Designing a nanobody against a Vibrionales oxidoreductase molybdopterin-binding domain-containing protein

A tryptophan on a target loop dominates this site, and all three binding loops (CDRs) of the starting nanobody reach it. The target is an oxidoreductase molybdopterin-binding domain-containing protein from Vibrionales, possibly a single domain of it. Every complex described here is a model, and every binding outcome is predicted from such models rather than measured.

Target sequence: MLMKLRTSVVWLLFCTFANVNSALANRLNLALSCEHSTTISRQELMNQFPVTSFTTHLPWDAEPAKFSGVKVSDLTALFAPQKPKILYFSALNEFRASIEVNDLVEYQPIIAYSINGDAISIRKRGPFMLLYDLDKFPHLNVPEYHNKMIWQINEVSIEECE

Starting nanobody: QVQLQESGGGLVQAGGSLRLSCAASGRTSSINLMGWYRQAPGKEREFVATIYPSGYAYYADSVKGRFTISRDNAKNTVYLQMNSLKPEDTAVYYCAASLRDRGGFDVDDESYYDYWGQGTQVTVSS

Computed backbone of the complex, before any changes:
Amino acid sequence: MLMKLRTSVVWLLFCTFANVNSALANRLNLALSCEHSTTISRQELMNQFPVTSFTTHLPWDAEPAKFSGVKVSDLTALFAPQKPKILYFSALNEFRASIEVNDLVEYQPIIAYSINGDAISIRKRGPFMLLYDLDKFPHLNVPEYHNKMIWQINEVSIEECE
Amino acid sequence: QVQLQESGGGLVQAGGSLRLSCAASGRTSSINLMGWYRQAPGKEREFVATIYPSGYAYYADSVKGRFTISRDNAKNTVYLQMNSLKPEDTAVYYCAASLRDRGGFDVDDESYYDYWGQGTQVTVSS
């Protein structure tokens, strides 16, 4: 009886670790400081914020797509009561970008979590992409803004950390 | 898995024009940026121009207003129209292609390009 209980406990722990790892892979890390962070899922973002969508061409794609996500300006509410002037974005790889909060009002960039109604595969560009509507604001179709539009984002921070 | 073949080089008088072409073959469905570099004798290879699948083009300052890059996505071919040529444009011109379909890199960085052609000579006489 005692050995069968030990075997069941081992199986439960294994399943628990697998579920935790899967959940972390689909979450956005919100770094309030270099030592203090929390996470939010795609589903929690969709539940907490209005959906913003636009159809645009990305430089890297021959055809346009419809992107849906949360406005970066709305996302700043997750850092309250802090009022950051710059947001820092990090990707799963080494890619990084920053956006000055004052620029968010003029162009309303989004953290996209859907393309043409589908979740964004983590193996491609997902789970999150930072996007400007280049068709609406064609003067942003320049290298400076192309380098701000990164994908495979896993962290948003109000501090530039190592 | 991708081969790039340049054509259209040659000898031209200063003030003249040439049009370079570069055709990609092999596993071309994954090609993203296509561009041009050049190398003059005794110099390091330098960026000339690049073009995205969307048609957005980016140029080195030394060629802006004189050179025009274009592409035909269906033919996997990139073109460089070179007008108002100067003796300092004399170089071997290399076609380059990138598989990377994302931002976060400087598109004039050679390391961003995964495939390179053999080069075509452009000579501008004074």

Numbering runs sequentially along each chain, not by an antibody scheme. The tryptophan is target Trp60, met by binder Asn32 in CDR1, Tyr52 and Pro53 in CDR2, and Arg102 in CDR3. Each mutant is made from, and compared with, the best binder so far, called the template.

The first mutant has tyrosine in place of Asp106, a CDR3 residue that only grazes target Asn147. It ranks far worse and is dropped. The model cannot place this binder reliably, so no contacts explain the loss.

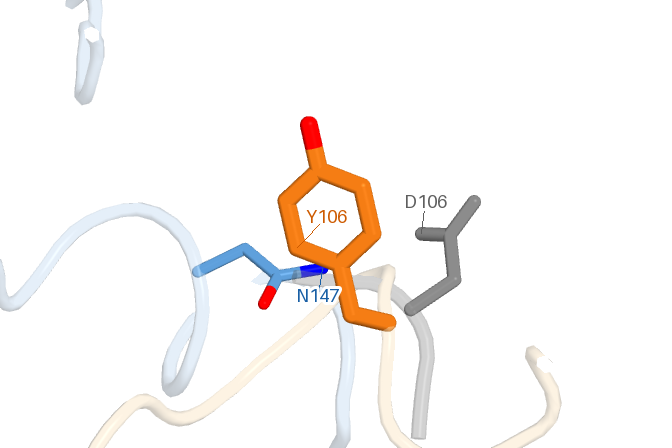
Tyrosine (new, orange) in place of Asp106 (old, gray), laid onto the earlier pose beside target Asn147 (blue). These views use one predicted model apiece and draw its polar contacts as dashes; the text goes by what most predictions agree on, which may be fewer bonds.

Next come serine in place of Leu33 in CDR1 and glycine in place of Arg102 in CDR3. The leucine brushes target Trp60, while the arginine lies against target Phe95 and Trp151 and hydrogen-bonds to Trp60 through its backbone. The pair is superior by the score and becomes the template. Ser33 has no lasting contact, and Gly102 keeps only the backbone bond. Binder Gly103 and Gly104 now bond to the backbones of target Met149 and Asn147, although some other hydrogen bonds are lost and binder Asp101 nears the like charge of target Asp61. Removing the long arginine may let CDR3 settle closer, but neither substitution is tested alone.

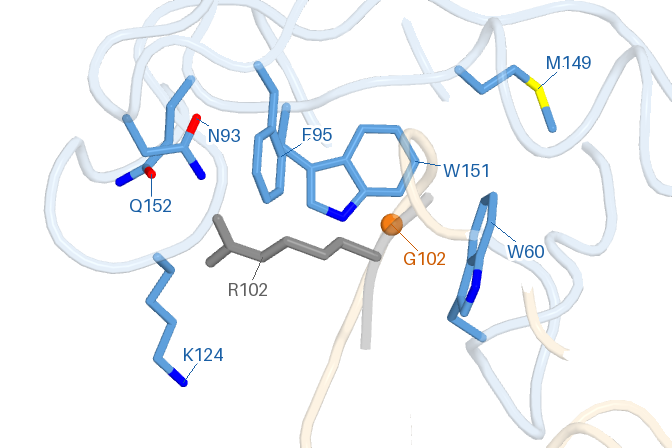
Glycine in place of Arg102, with target Trp60, Phe95, Met149 and Trp151.

Now consider proline in place of Gly103, the CDR3 residue bonded to the backbone of target Met149. This is computed to be favorable and is carried forward. Proline cannot donate a backbone hydrogen bond, but its ring nestles among target Trp60, Phe95, Asn147, Met149, Ile150 and Trp151. It probably fills a largely hydrophobic pocket while stiffening a run of glycines.

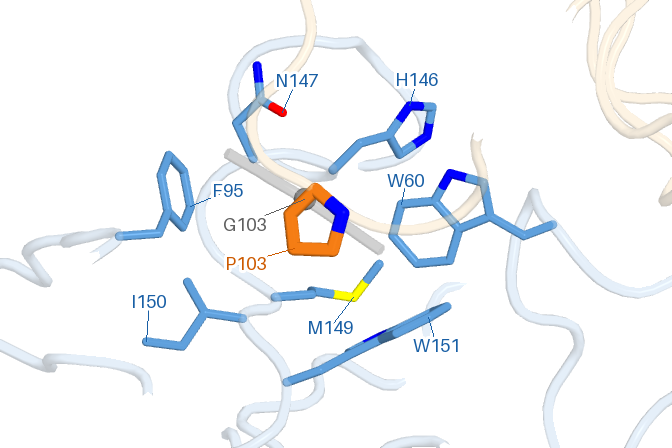
Proline in place of Gly103, with target Trp60, Phe95, Met149 and Trp151.

Tyrosine in place of Asp106 returns on this template, where the aspartate still skims target Asn147. The rank is about the same, so the template stands. Tyrosine makes equally little contact. Its earlier cost apparently depends on the surrounding binder sequence.

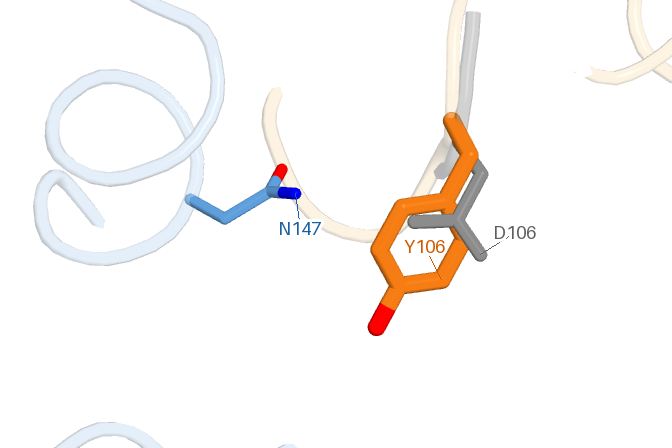
Tyrosine in place of Asp106, beside target Asn147.

Another mutant puts proline in place of Asp101, a CDR3 residue that rests on target Trp60 and Trp151 and forms a salt bridge with target Arg125. It is level with the template and is not kept. Proline touches both tryptophans without the charge pair, suggesting that the salt bridge adds little.

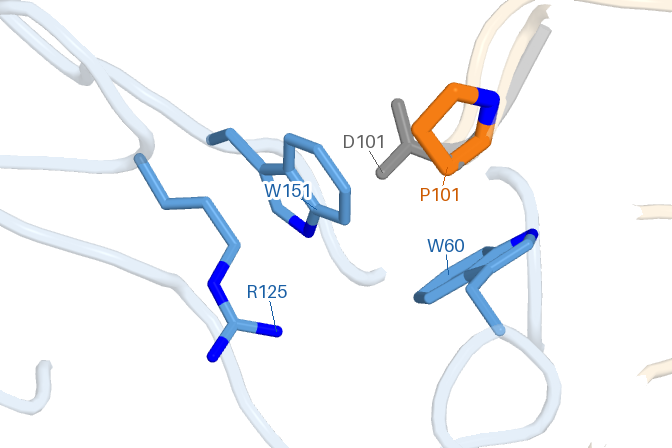
Proline in place of Asp101, with target Trp60, Arg125 and Trp151.

Aspartate in place of Gly104 alters a CDR3 residue whose backbone bonds to target Asn147. The mutant is inferior by the score and is set aside. The bond survives, and the side chain adds contact with target Phe95. A charge beside an aromatic face may be costly, or the loop may need glycine's backbone freedom.

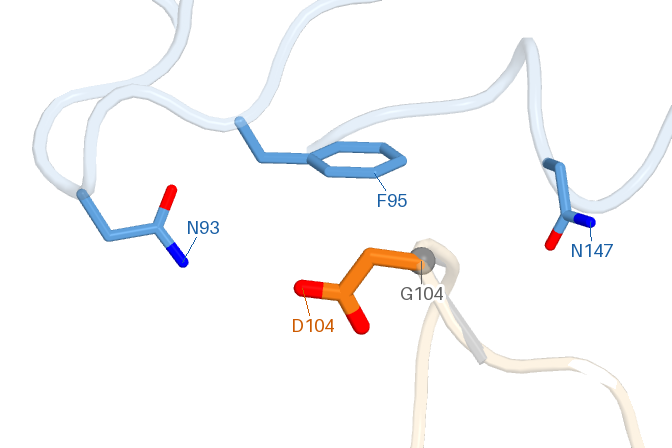
Aspartate in place of Gly104, with target Asn93, Phe95 and Asn147.

In CDR2, histidine goes in place of Tyr56, which hydrogen-bonds to target Asp135 and leans on target Asn141. The score hardly moves, and the template stays. Histidine remains against Asn141 and bonds to its backbone, plausibly trading one polar contact for an equivalent one.

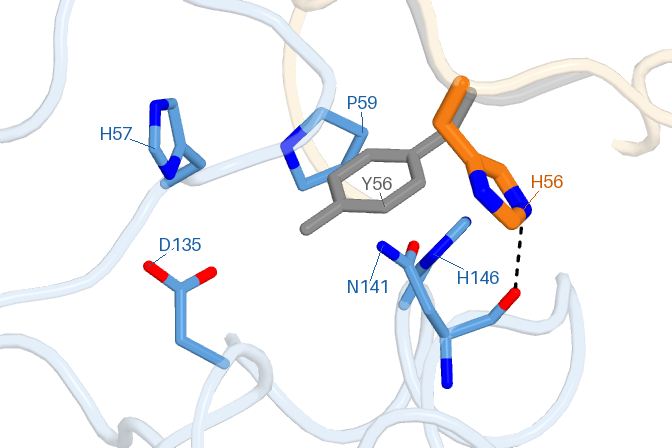
Histidine in place of Tyr56, with target Asp135, Asn141 and His146.

A double mutant in CDR2 has glutamine in place of Pro53 and proline in place of Ser54. Pro53 sits against target Trp60 and Asp61, and Ser54 bonds to the backbones of target Pro59 and Asp61. The result is computed to be strongly unfavorable and is discarded. Gln53 takes over a backbone bond to Pro59, but Pro54 makes no stable contact. Binder Asn32 also lets go of target Trp60, and binder Tyr52 loses its bond to target His146. The loop seems to shift, though the blame cannot be divided between the substitutions.

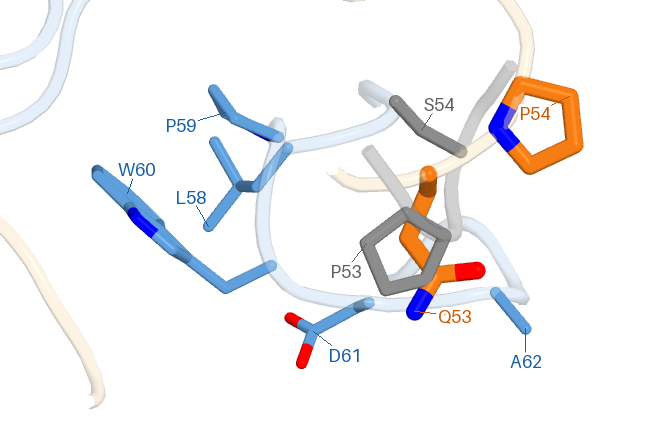
Glutamine in place of Pro53 and proline in place of Ser54, with target Leu58 through Ala62.

Aspartate in place of Ser54 changes only the serine bonded to target Pro59 and Asp61. This ranks far worse, so serine remains. Asp54 keeps one bond to Pro59 and reaches target Leu58 and Asn141, but loses the Asp61 bond and the side-chain bond to Pro59. A likely reason is that serine's hydroxyl can donate a hydrogen bond to a backbone carbonyl, which neither aspartate nor proline can do.

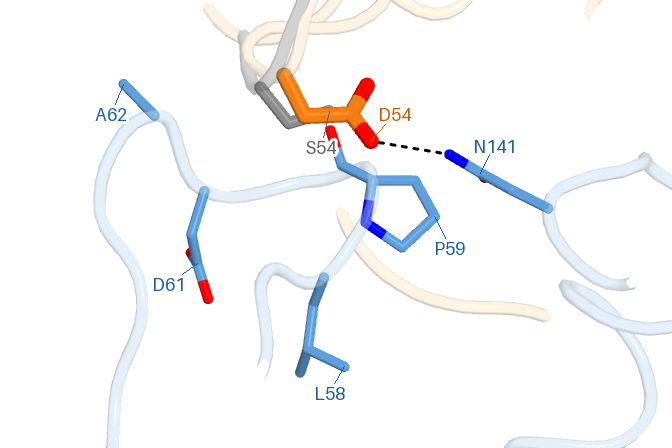
Aspartate in place of Ser54, with target Leu58, Pro59, Asp61 and Asn141.

Back in CDR3, phenylalanine in place of Asp101 comes with histidine in place of Asp106. The first aspartate contacts target Trp60, Trp151 and Arg125, and the second lies at the edge of target Asn147. Together the substitutions are computed to be neutral, and neither is retained. Phe101 touches both tryptophans and His106 stays peripheral. The salt bridge disappears, as do backbone bonds from binder Gly102 and Phe105, losses that aromatic packing may offset.

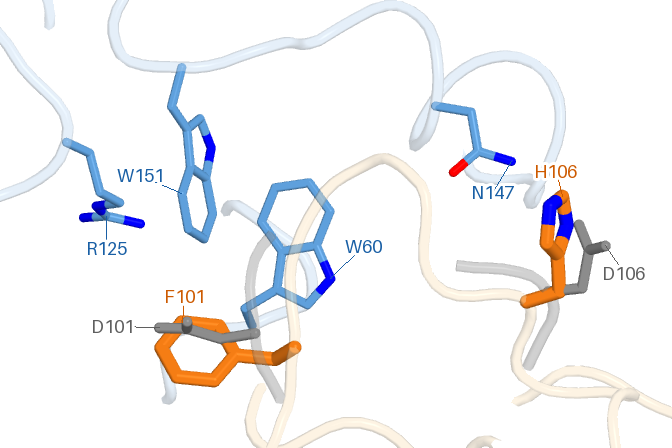
Phenylalanine in place of Asp101 and histidine in place of Asp106, with target Trp60, Arg125, Asn147 and Trp151.

Tyrosine in place of Pro53 replaces the CDR2 ring lying against target Trp60 and Asp61. By the score it is far inferior, and the template holds. Tyr53 touches only target Ala62, and in CDR3, Asp101 and Pro103 lose contact with target Trp60 and Phe95, respectively. Both mutants lacking Pro53 fare badly, suggesting that its compact, rigid shape helps seat the binder.

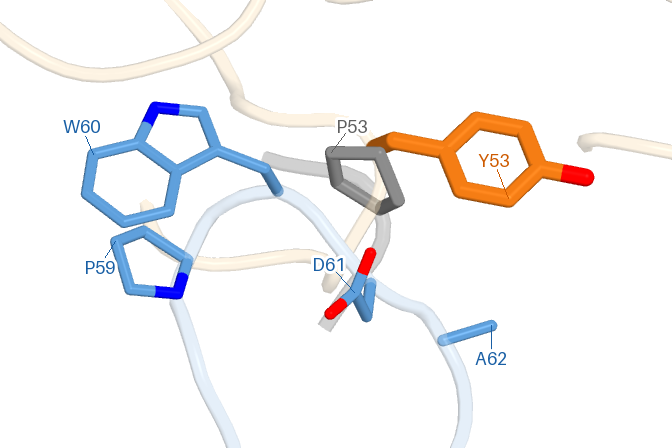
Tyrosine in place of Pro53, with target Pro59 through Ala62.

Isoleucine in place of Arg100 and proline in place of Val107 change two CDR3 residues without a consistent target partner. The mutant ranks alongside the template and is not adopted. Ile100 brushes target Trp60 and Pro107 meets target Pro143, while binder Asp101 loses its Trp60 contact and its salt bridge. Gains and losses may cancel.

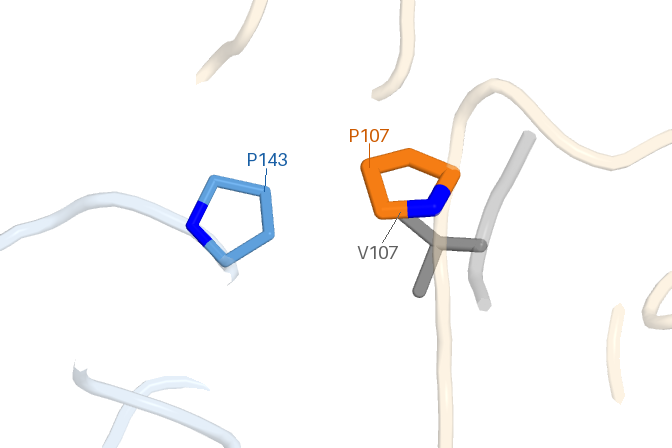
Proline in place of Val107, beside target Pro143.

Serine in place of Asp101 again alters the CDR3 contact with target Trp60, Trp151 and Arg125. There is no clear change in rank, and aspartate stays. Serine keeps only Trp151, further evidence that this position needs neither charge nor bulk.

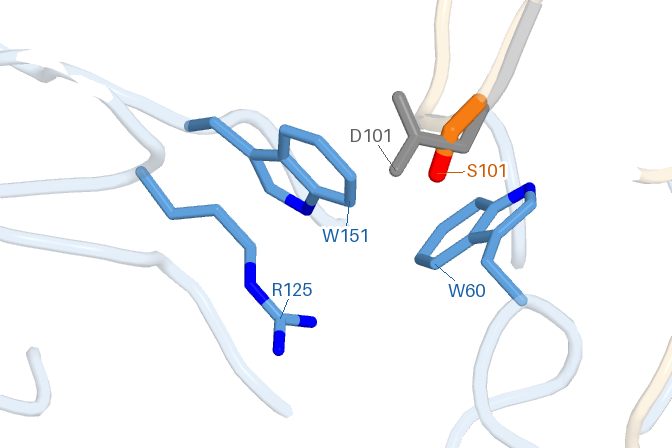
Serine in place of Asp101, with target Trp60, Arg125 and Trp151.

Isoleucine in place of Pro103 changes the CDR3 residue surrounded by target Trp60, Phe95, Met149, Trp151 and their neighbors. It is computed to be highly unfavorable and is rejected. No dependable binding geometry emerges, so any reason is tentative: a branched side chain may not fit, or the loop may rely on proline's constraint. Hydrophobicity alone appears insufficient.

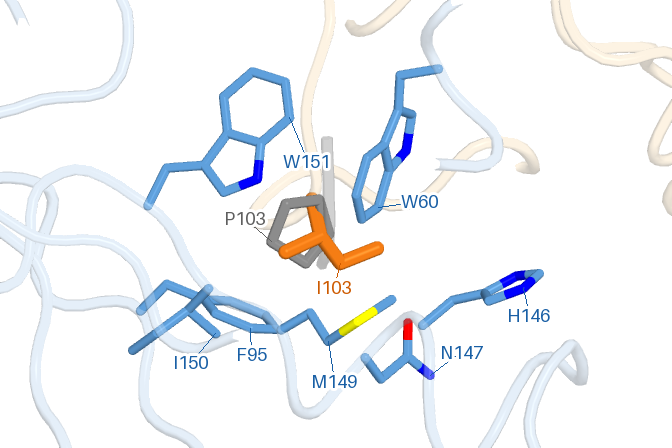
Isoleucine in place of Pro103, with target Trp60, Phe95, Met149 and Trp151.

Threonine in place of Tyr56 revisits the CDR2 contact with target Asp135 and Asn141. This mutant ranks better and becomes the template. Threonine gives up Asp135 but both touches and hydrogen-bonds to Asn141. Since histidine also bonds to that residue without benefit, the gain may come from the fit of a short hydroxyl-bearing side chain.

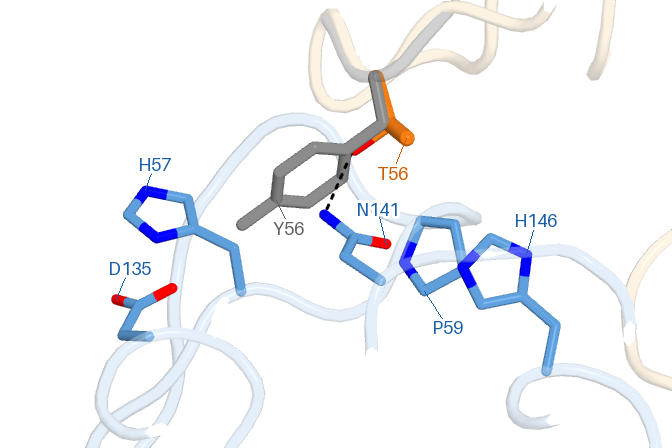
Threonine in place of Tyr56, with target Asp135, Asn141 and His146.

On this template, tyrosine again goes in place of Asp106, which remains at the fringe of target Asn147. The two designs are about equal by the score, and aspartate is retained. The tyrosine is just as marginal, presumably finding nothing to grip.

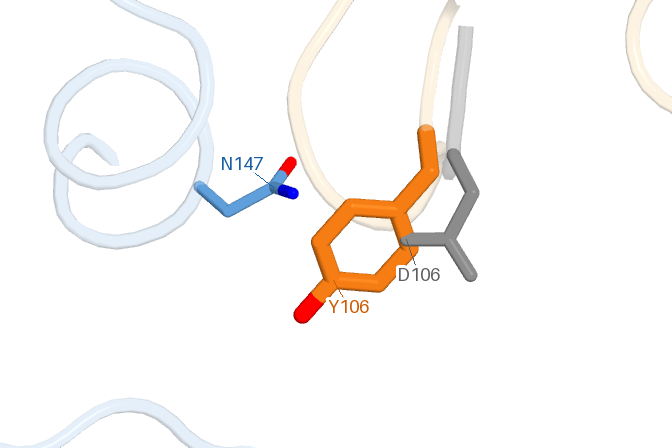
Tyrosine in place of Asp106, with target Asn147.

Glycine in place of Ser111 changes a CDR3 residue with no sustained target contact. The substitution is computed to be neutral and is left out. Glycine gains no contact either, as expected away from the interface.

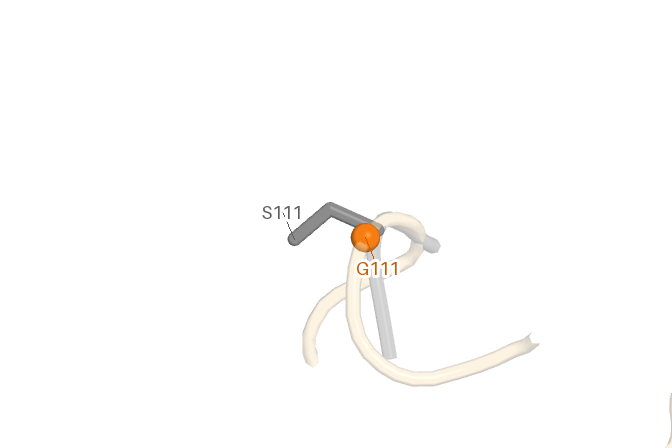
Glycine in place of Ser111, with no target residue near enough to draw.

The best design overall has serine in place of Leu33, threonine in place of Tyr56, glycine in place of Arg102 and proline in place of Gly103. It ranks far better than the start, and its interface is predicted with confidence.

Final nanobody: QVQLQESGGGLVQAGGSLRLSCAASGRTSSINSMGWYRQAPGKEREFVATIYPSGTAYYADSVKGRFTISRDNAKNTVYLQMNSLKPEDTAVYYCAASLRDGPGFDVDDESYYDYWGQGTQVTVSS

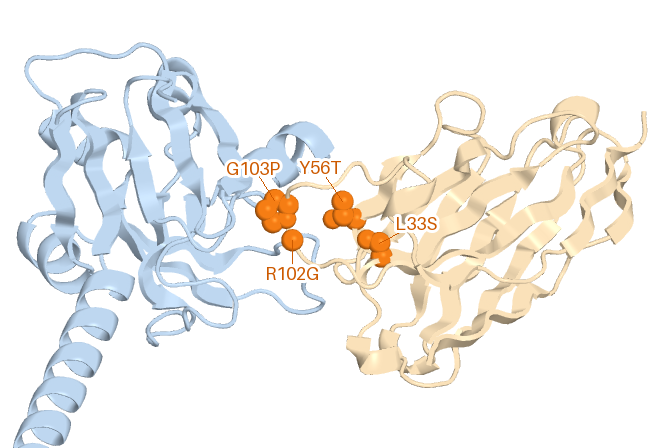
The final complex, with the target pale blue, the binder pale orange and the side chains that differ from the start as orange spheres.

The predictions favor a binder that surrounds target Trp60 with compact residues and backbone hydrogen bonds. In CDR3, this means proline at 103 against target Trp60, Met149, Ile150 and Trp151, flanked by glycines, although Gly102 is tested only together with Ser33. In CDR2, they favor Pro53 and the hydroxyl of Ser54 along the target loop from Pro59 to Asp61, and a small polar threonine at 56 facing target Asn141. Binder Asn32, Tyr52 and Tyr58 supply further modeled contacts but are never varied.

Binder positions 101 and 111 tolerate the substitutions tried, as do 100 and 107 when changed together, and 106 accepts tyrosine only on the later templates. The predictions argue against aspartate at 54 or 104, against bulkier replacements for the prolines at 53 and 103, and against moving the CDR2 proline from 53 to 54.